Biochemist: A loop tyrosine stands out at this site, beside a helix rich in alanine. The target is a flavodoxin domain-containing protein from Hyphomicrobiales, possibly just one domain of it: MNILVIFATTEGHTAKIAKFVVAELKELGHTASSQDADAYLGGQDPADFDAVILAGSVHANRHQEMLGAFIAAHRKTIDAKKSLLLSVSLSAAFEKTLAEAEGYVKDFCEELDWRPDDYLLVSGAIKHDSYGYYEEMILQDQVLPGRPVQEPDQDQELTNWEALKKSIADFAGKAG

The starting design is a 75-residue minibinder: NRRARLNNIAMLYIAIQILLLVRAYVWDGLPYEEFEAIYEAFMARYKDPELRRRGEKVLEKALEEERRRYRRRNR

Predicted structure:
Amino acid sequence: MNILVIFATTEGHTAKIAKFVVAELKELGHTASSQDADAYLGGQDPADFDAVILAGSVHANRHQEMLGAFIAAHRKTIDAKKSLLLSVSLSAAFEKTLAEAEGYVKDFCEELDWRPDDYLLVSGAIKHDSYGYYEEMILQDQVLPGRPVQEPDQDQELTNWEALKKSIADFAGKAG
Amino acid sequence: NRRARLNNIAMLYIAIQILLLVRAYVWDGLPYEEFEAIYEAFMARYKDPELRRRGEKVLEKALEEERRRYRRRNR
């Protein structure tokens, strides 16, 4: 397949996820490319691709606005293609917050009156210098006390790259 | 209503791109024929006539505003 990965990111981690996804798709024998949802003049047209992967980071309980805007603008084209939503959030990293991560996807799809063919909850990274009040509250109360100590001023990747790799293979039509 | 709300969301994306294209034309020396071809190719993506109509209005307003700013700066 020829696959377009559209990403919307605040701190760059979702762009890293998109790059990883493109690399995995190429390893599996597909052609693929990624672009920011706000790429100049729309970048590549999703109409020219067999499938689309849509990756957005969640901040303040909402996916990045430009991802939703891209979907709404290209709605008929995306509805005619195979689609996967990658919902990237800190809440996706932990059992006790999975319900919140599911809620972000539900709210996003309801706001857009849109449903991807499938979606995946993808854990993000701990970015200490970019956290809002809500993310910091989660880290202080429920997440960090049981984790191995890391340097206090270093970001921590929580992304399960192996699980992501498997899900991408399943989406692209390879049996896991 | 639902359709109007969704079209407003779509126009967030479309209007930003039109403004960037107009700036390339007015300020950065993009030739008119290239500007027109790029605009037509970009807008051809959108099958909803309402999005196309609203895009034309955004284009007209953006050209008027950026041309006025350009003239003011080059007085």

How do they meet?

Structural biologist: The binder's first helix runs across the target's A69, A72 and A73 to the loop bearing that tyrosine, Y40. Its second helix also reaches the loop. Every structure and binding effect here is a computational judgment, with nothing measured.

Biochemist: The first trial is Q17->I, in the binder's first helix. Gain, loss, or wash?

Structural biologist: A large predicted loss. Binder Q17 packs against target L41 and hydrogen-bonds to its backbone. Isoleucine's side chain cannot make that bond, which may be why the variant has no dependable pose. The start remains the working design.

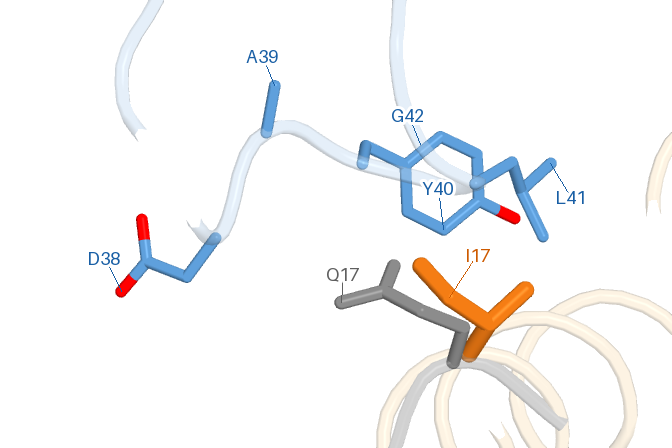
Q17->I overlaid on the earlier pose near target D38 to G42, with the old side chain gray, the new one orange and target residues blue. Throughout, dashed lines are the polar contacts of just the one model drawn; only those that persist from model to model count as bonds in the text.

Biochemist: Does I16->H, next door, help or hurt?

Structural biologist: It helps greatly in the prediction and becomes the working design. Isoleucine touches only target M66, whereas histidine also reaches D38. Binder Q17 gains a bond to the target's A39 backbone, though L12 and R45 shed some contacts. A polar ring plausibly suits this boundary between a methionine and an acid.

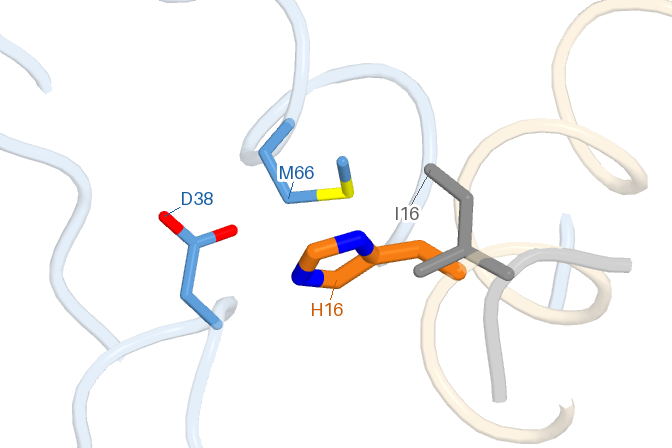
I16->H with target D38 and M66.

Biochemist: Does L30->F, in a binder loop, make it a weaker binder?

Structural biologist: Yes, weaker as modelled, so L30 stays. Neither side chain holds a target contact, and binder Q17 and R45 actually gain contacts with target G42. The interface doesn't explain the decline.

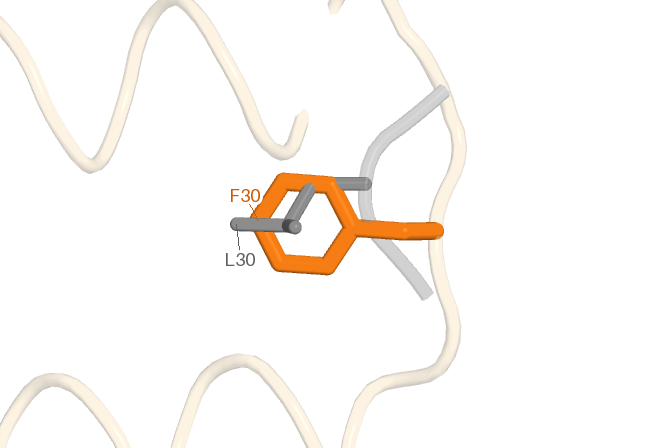
L30->F, with the old binder overlaid on the new pose and no target residue close enough to draw.

Biochemist: With I14->T/L30->I/I38->K, is binding tightened or loosened?

Structural biologist: Much loosened, by the look of the prediction, so none is kept. Threonine loses the contact binder I14 makes with target A73, and binder Y46 lets go of target H74. Lysine still lies against target L41, and position 30 stays off the interface. Losing nonpolar packing at 14 could matter, but the replacements can't be separated.

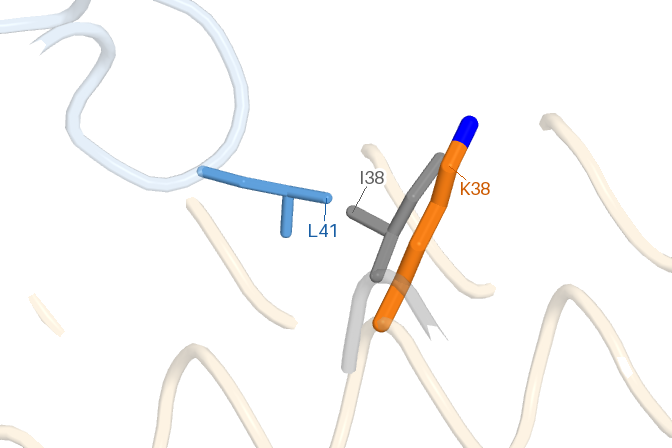
I38->K with target L41.

Biochemist: Pick the word for L6->I/Q17->F/A24->F: stronger or weaker?

Structural biologist: Far weaker, computationally, with no reliable placement, and the set is dropped. In the working design, binder L6 rests on target L112, A24 rests on Y40, and Q17 bonds to the A39 backbone. Phenylalanines would remove that bond and might crowd the target loop, though any of the replacements could be responsible.

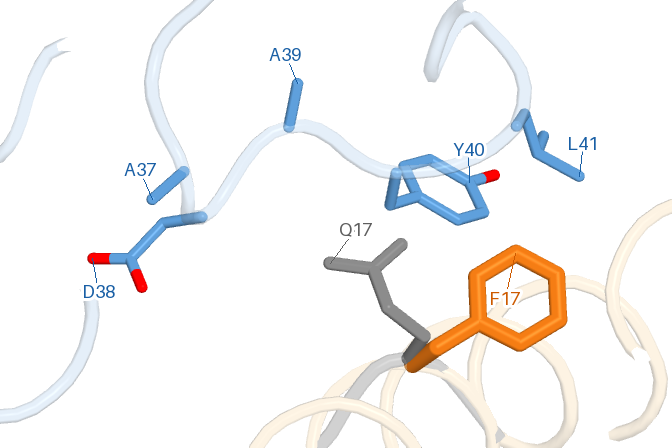
Q17->F overlaid on the earlier pose near target A37 to L41.

Biochemist: Is A10->T/L20->W/I38->V an improvement over the working design?

Structural biologist: No, a big predicted step backward, and it is discarded. Tryptophan keeps target Y40 and adds a bond to the D38 backbone, while valine still touches L41. But threonine holds only A73 of the target's A72 and A73, the pose shifts, and binder Y13 and I14 lose target M66 and A73, respectively. Extra bulk at 10 or 20 may displace the helix, a cost that new hydrogen bonds need not repay.

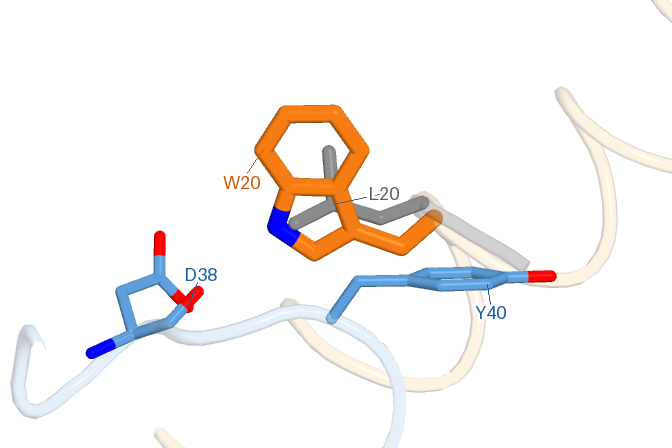
L20->W with target D38 and Y40.

Biochemist: A quick check on R5->N/A10->Q/H16->I: gain, loss, or wash?

Structural biologist: A heavy computed loss, without a trustworthy pose, so we keep none. Binder R5 bonds to the target's E111 backbone, which the shorter asparagine may not reach. Glutamine needs more room than A10 against target A72 and A73. Restoring isoleucine at 16 undoes the earlier gain, though its share of this loss is unknown.

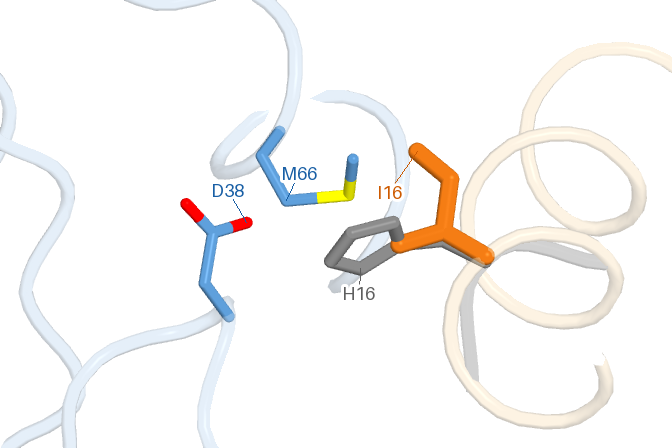
H16->I overlaid on the earlier pose near target D38 and M66.

Biochemist: Does L12->I/R45->Q/E60->R help or hurt?

Structural biologist: It helps, by prediction, and all three enter the working design. Binder L12 touches target E65, and isoleucine adds M66 and A69. Glutamine at 45, in the second helix, keeps the packing on target D45 and the bond to H74 but gives up the G43 backbone. Position 60 has no lasting contact, and binder L20 picks up target A39. Broader packing at 12 is a plausible contributor, though it isn't isolated.

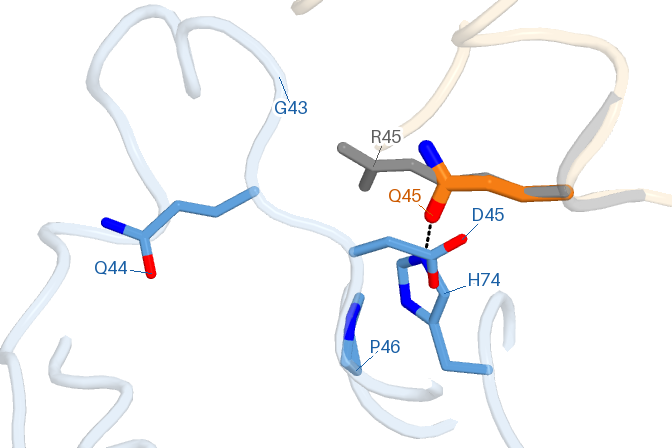
R45->Q with target G43, Q44, D45, P46 and H74.

Biochemist: Would L6->M/Q17->R/Y46->P weaken binding?

Structural biologist: Yes, severely in the model, which finds no convincing pose, so they are left out. Binder Q17 now bonds to the backbone of target A37, A39 and L41, an arrangement the longer, charged arginine may not fit. Proline cannot supply the bond from binder Y46 to target H74, and methionine changes the side chain facing target L112. The blame can't be apportioned.

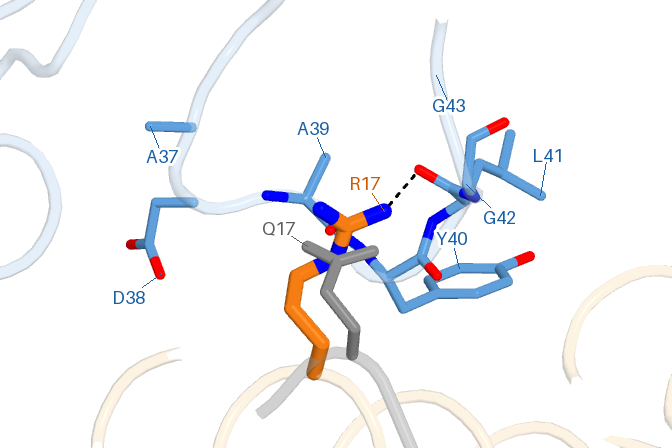
Q17->R with target A37 to G43.

Biochemist: Does L20->G/V58->A/R69->E tighten or loosen binding?

Structural biologist: Seemingly neither, as computed, and the working design stands. Binder L20 packs against target A39 and Y40, while glycine only grazes Y40 and L41. Binder H16 and R23 take up contacts with Y40 as L21 and I38 lose theirs, perhaps compensating. Binder positions 58 and 69, in the third helix, make no steady contact before or after.

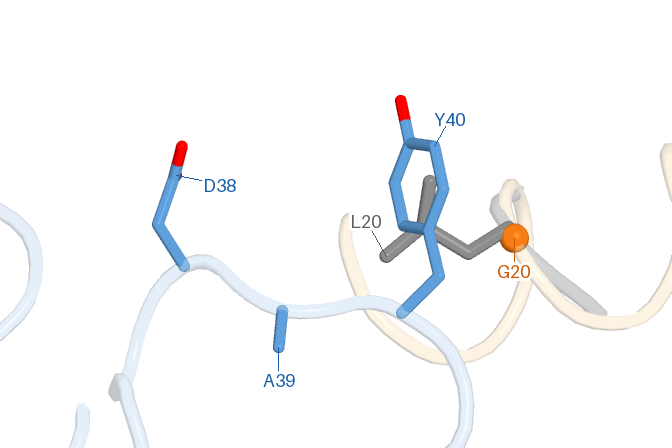
L20->G with target D38, A39 and Y40.

Biochemist: Stronger or weaker for A4->E/K47->L/K57->A?

Structural biologist: Weaker, the prediction says, so they aren't carried forward. None of these positions engages the target in either form. Binder L20 loses target A39 and I38 loses Y40, but the contacts don't show why.

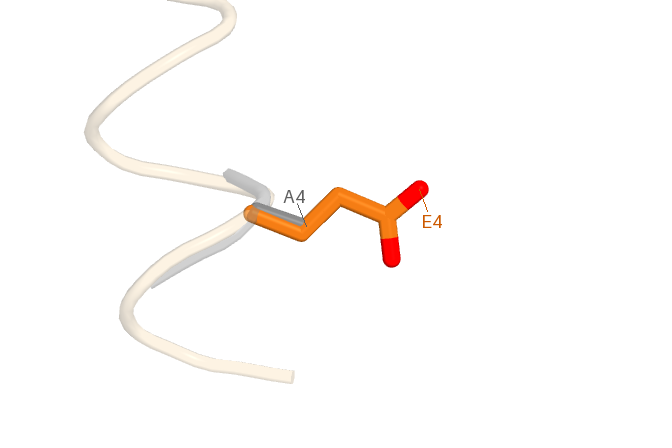
A4->E, with no target residue close enough to draw.

Biochemist: Is Y46->R, in the loop after the binder's second helix, an improvement?

Structural biologist: No, a predicted step backward, and tyrosine stays. It packs against target A73 and H74 and bonds to H74. Arginine keeps both H74 contacts and trades the A73 packing for a backbone bond, while binder I38 loses target Y40. A positive charge may suit this spot less well than a largely nonpolar side chain.

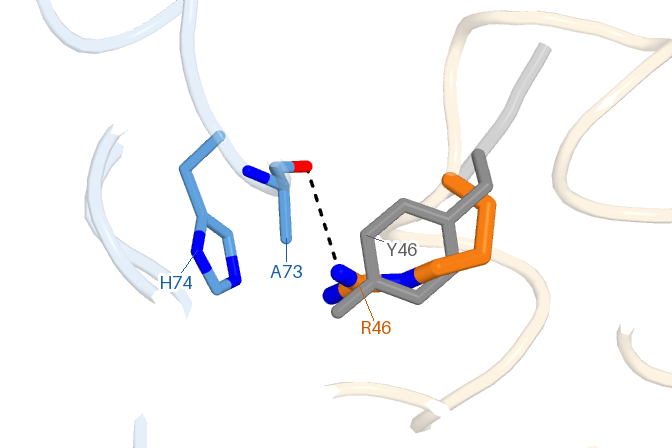
Y46->R with target A73 and H74.

Biochemist: And M43->L, in the second helix: gain, loss, or wash?

Structural biologist: A modelled loss, so methionine is retained. Neither residue has a persistent target contact, yet binder I9 loses target L112 and I38 loses Y40. Altered packing within the binder could be the cause, but that is a guess.

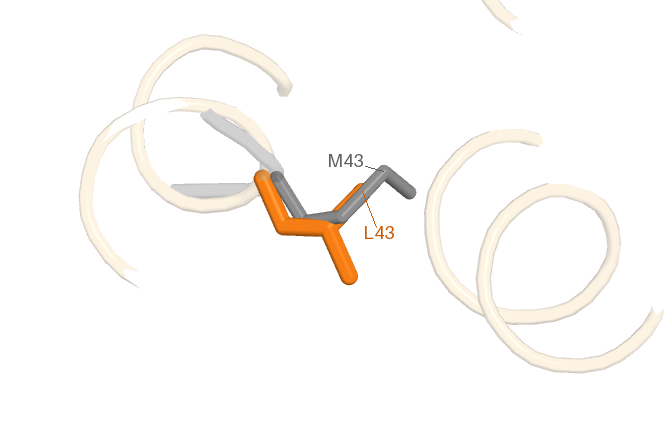
M43->L, with no target residue close enough to draw.

Biochemist: Does Q17->L help or hurt?

Structural biologist: It is predicted to hurt badly, and Q17 stays. Leucine packs against target Y40 and L41 but forfeits the bonds to the A37, A39 and L41 backbone. Binder I38 also loses target Y40. Together with the isoleucine result, this suggests that the loop's backbone needs a polar partner, and hydrophobic contact of similar size is no substitute.

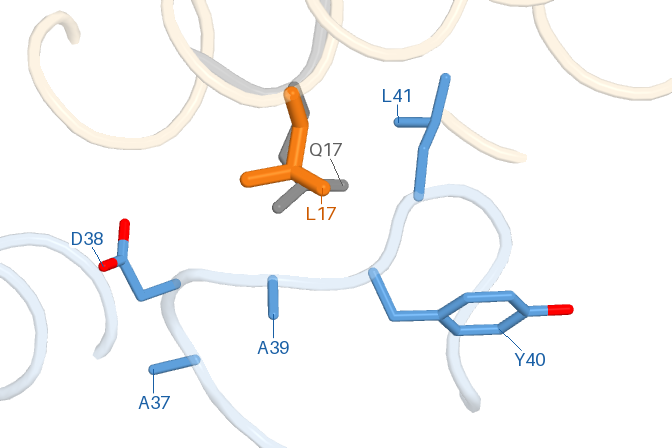
Q17->L with target A37 to L41.

Biochemist: Does Y13->F/I38->Q/Y46->L make it a weaker binder?

Structural biologist: Not weaker; stronger, in fact, as predicted, and this becomes the working design. Phenylalanine keeps the tyrosine's contacts with target L41, M66, A69, F70, A73 and H74, so the hydroxyl looks dispensable in this mostly nonpolar patch. Glutamine at 38 keeps the packing on target Y40 and adds a hydrogen bond to it, and binder Q45 gains one to the target's Q44 backbone. Leucine at 46 gives up target H74 and only brushes A73. No single replacement can be given the credit.

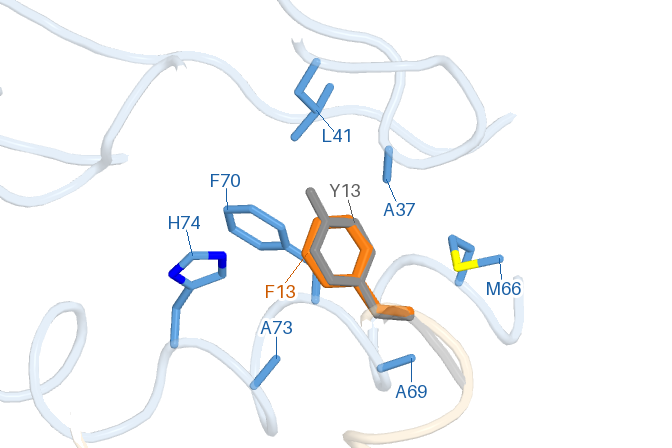
Y13->F with target A37, L41, M66, A69, F70, A73 and H74.

Biochemist: With I9->V/F13->H/L51->N, is binding tightened or loosened?

Structural biologist: Sharply loosened, going by the model, with no credible pose, so none is adopted. Valine shortens the side chain lying on target A69 and A72, histidine puts a polar ring into the patch binder F13 occupies, and asparagine replaces a leucine skimming target A73. All reduce hydrophobic character, which may be their shared problem.

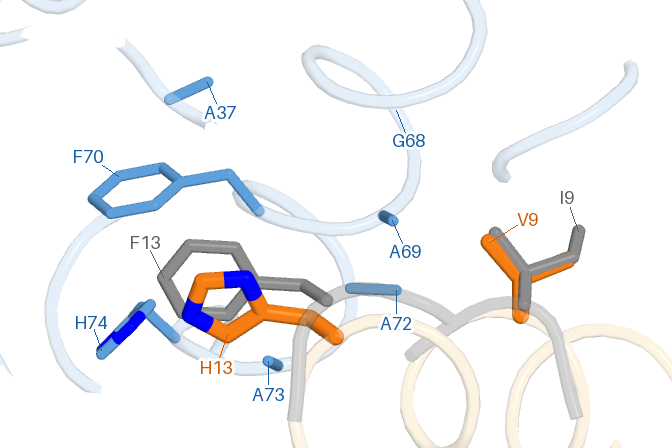
F13->H/I9->V with target A37, G68, A69, F70, A72, A73 and H74.

Biochemist: Which design comes out best overall?

Structural biologist: The one carrying L12->I/Y13->F/I16->H/I38->Q/R45->Q/Y46->L/E60->R. Its interface is confidently modelled, and its predicted binding is far better than the start's.

Its sequence is: NRRARLNNIAMIFIAHQILLLVRAYVWDGLPYEEFEAQYEAFMAQLKDPELRRRGEKVLRKALEEERRRYRRRNR

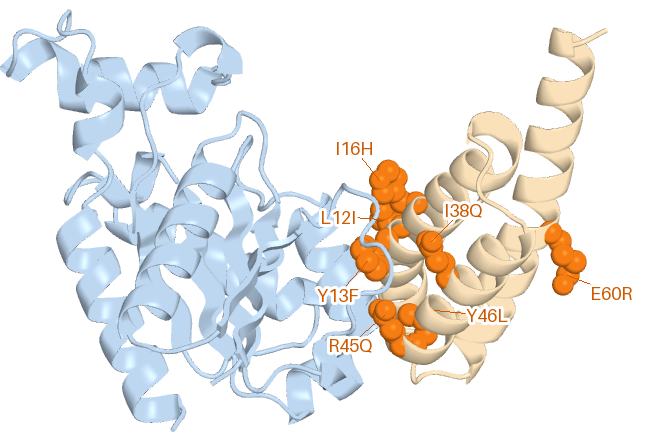
The final complex, with the target pale blue, the binder pale orange and side chains that differ from the start as orange spheres.

Biochemist: So what does this target want from a binder?

Structural biologist: The predictions favor a nonpolar helix face against the target's M66 to H74 stretch: an aromatic F13 at the center, isoleucines at 9, 12 and 14, and a small A10. At one end, binder L6 covers target L112, R5 bonds to the E111 backbone, and R2 forms a salt bridge with D113. Those preferences rest on contacts and grouped replacements.

The clearest evidence is at the target's loop, where the predictions favor polar side chains: H16 between target D38 and M66, and Q17 bonding to the backbone. Binder Q38 and Q45 add bonds to target Y40 and the Q44 backbone, while L20 and L21 pack against Y40, though L20 appears less essential.

They argue against hydrophobic residues at 17, arginine at 46 and, more tentatively, extra bulk at 10 or a polar ring at 13. Nor are positions off the interface free to vary, since replacing binder L30 or M43 alone is enough to weaken predicted binding.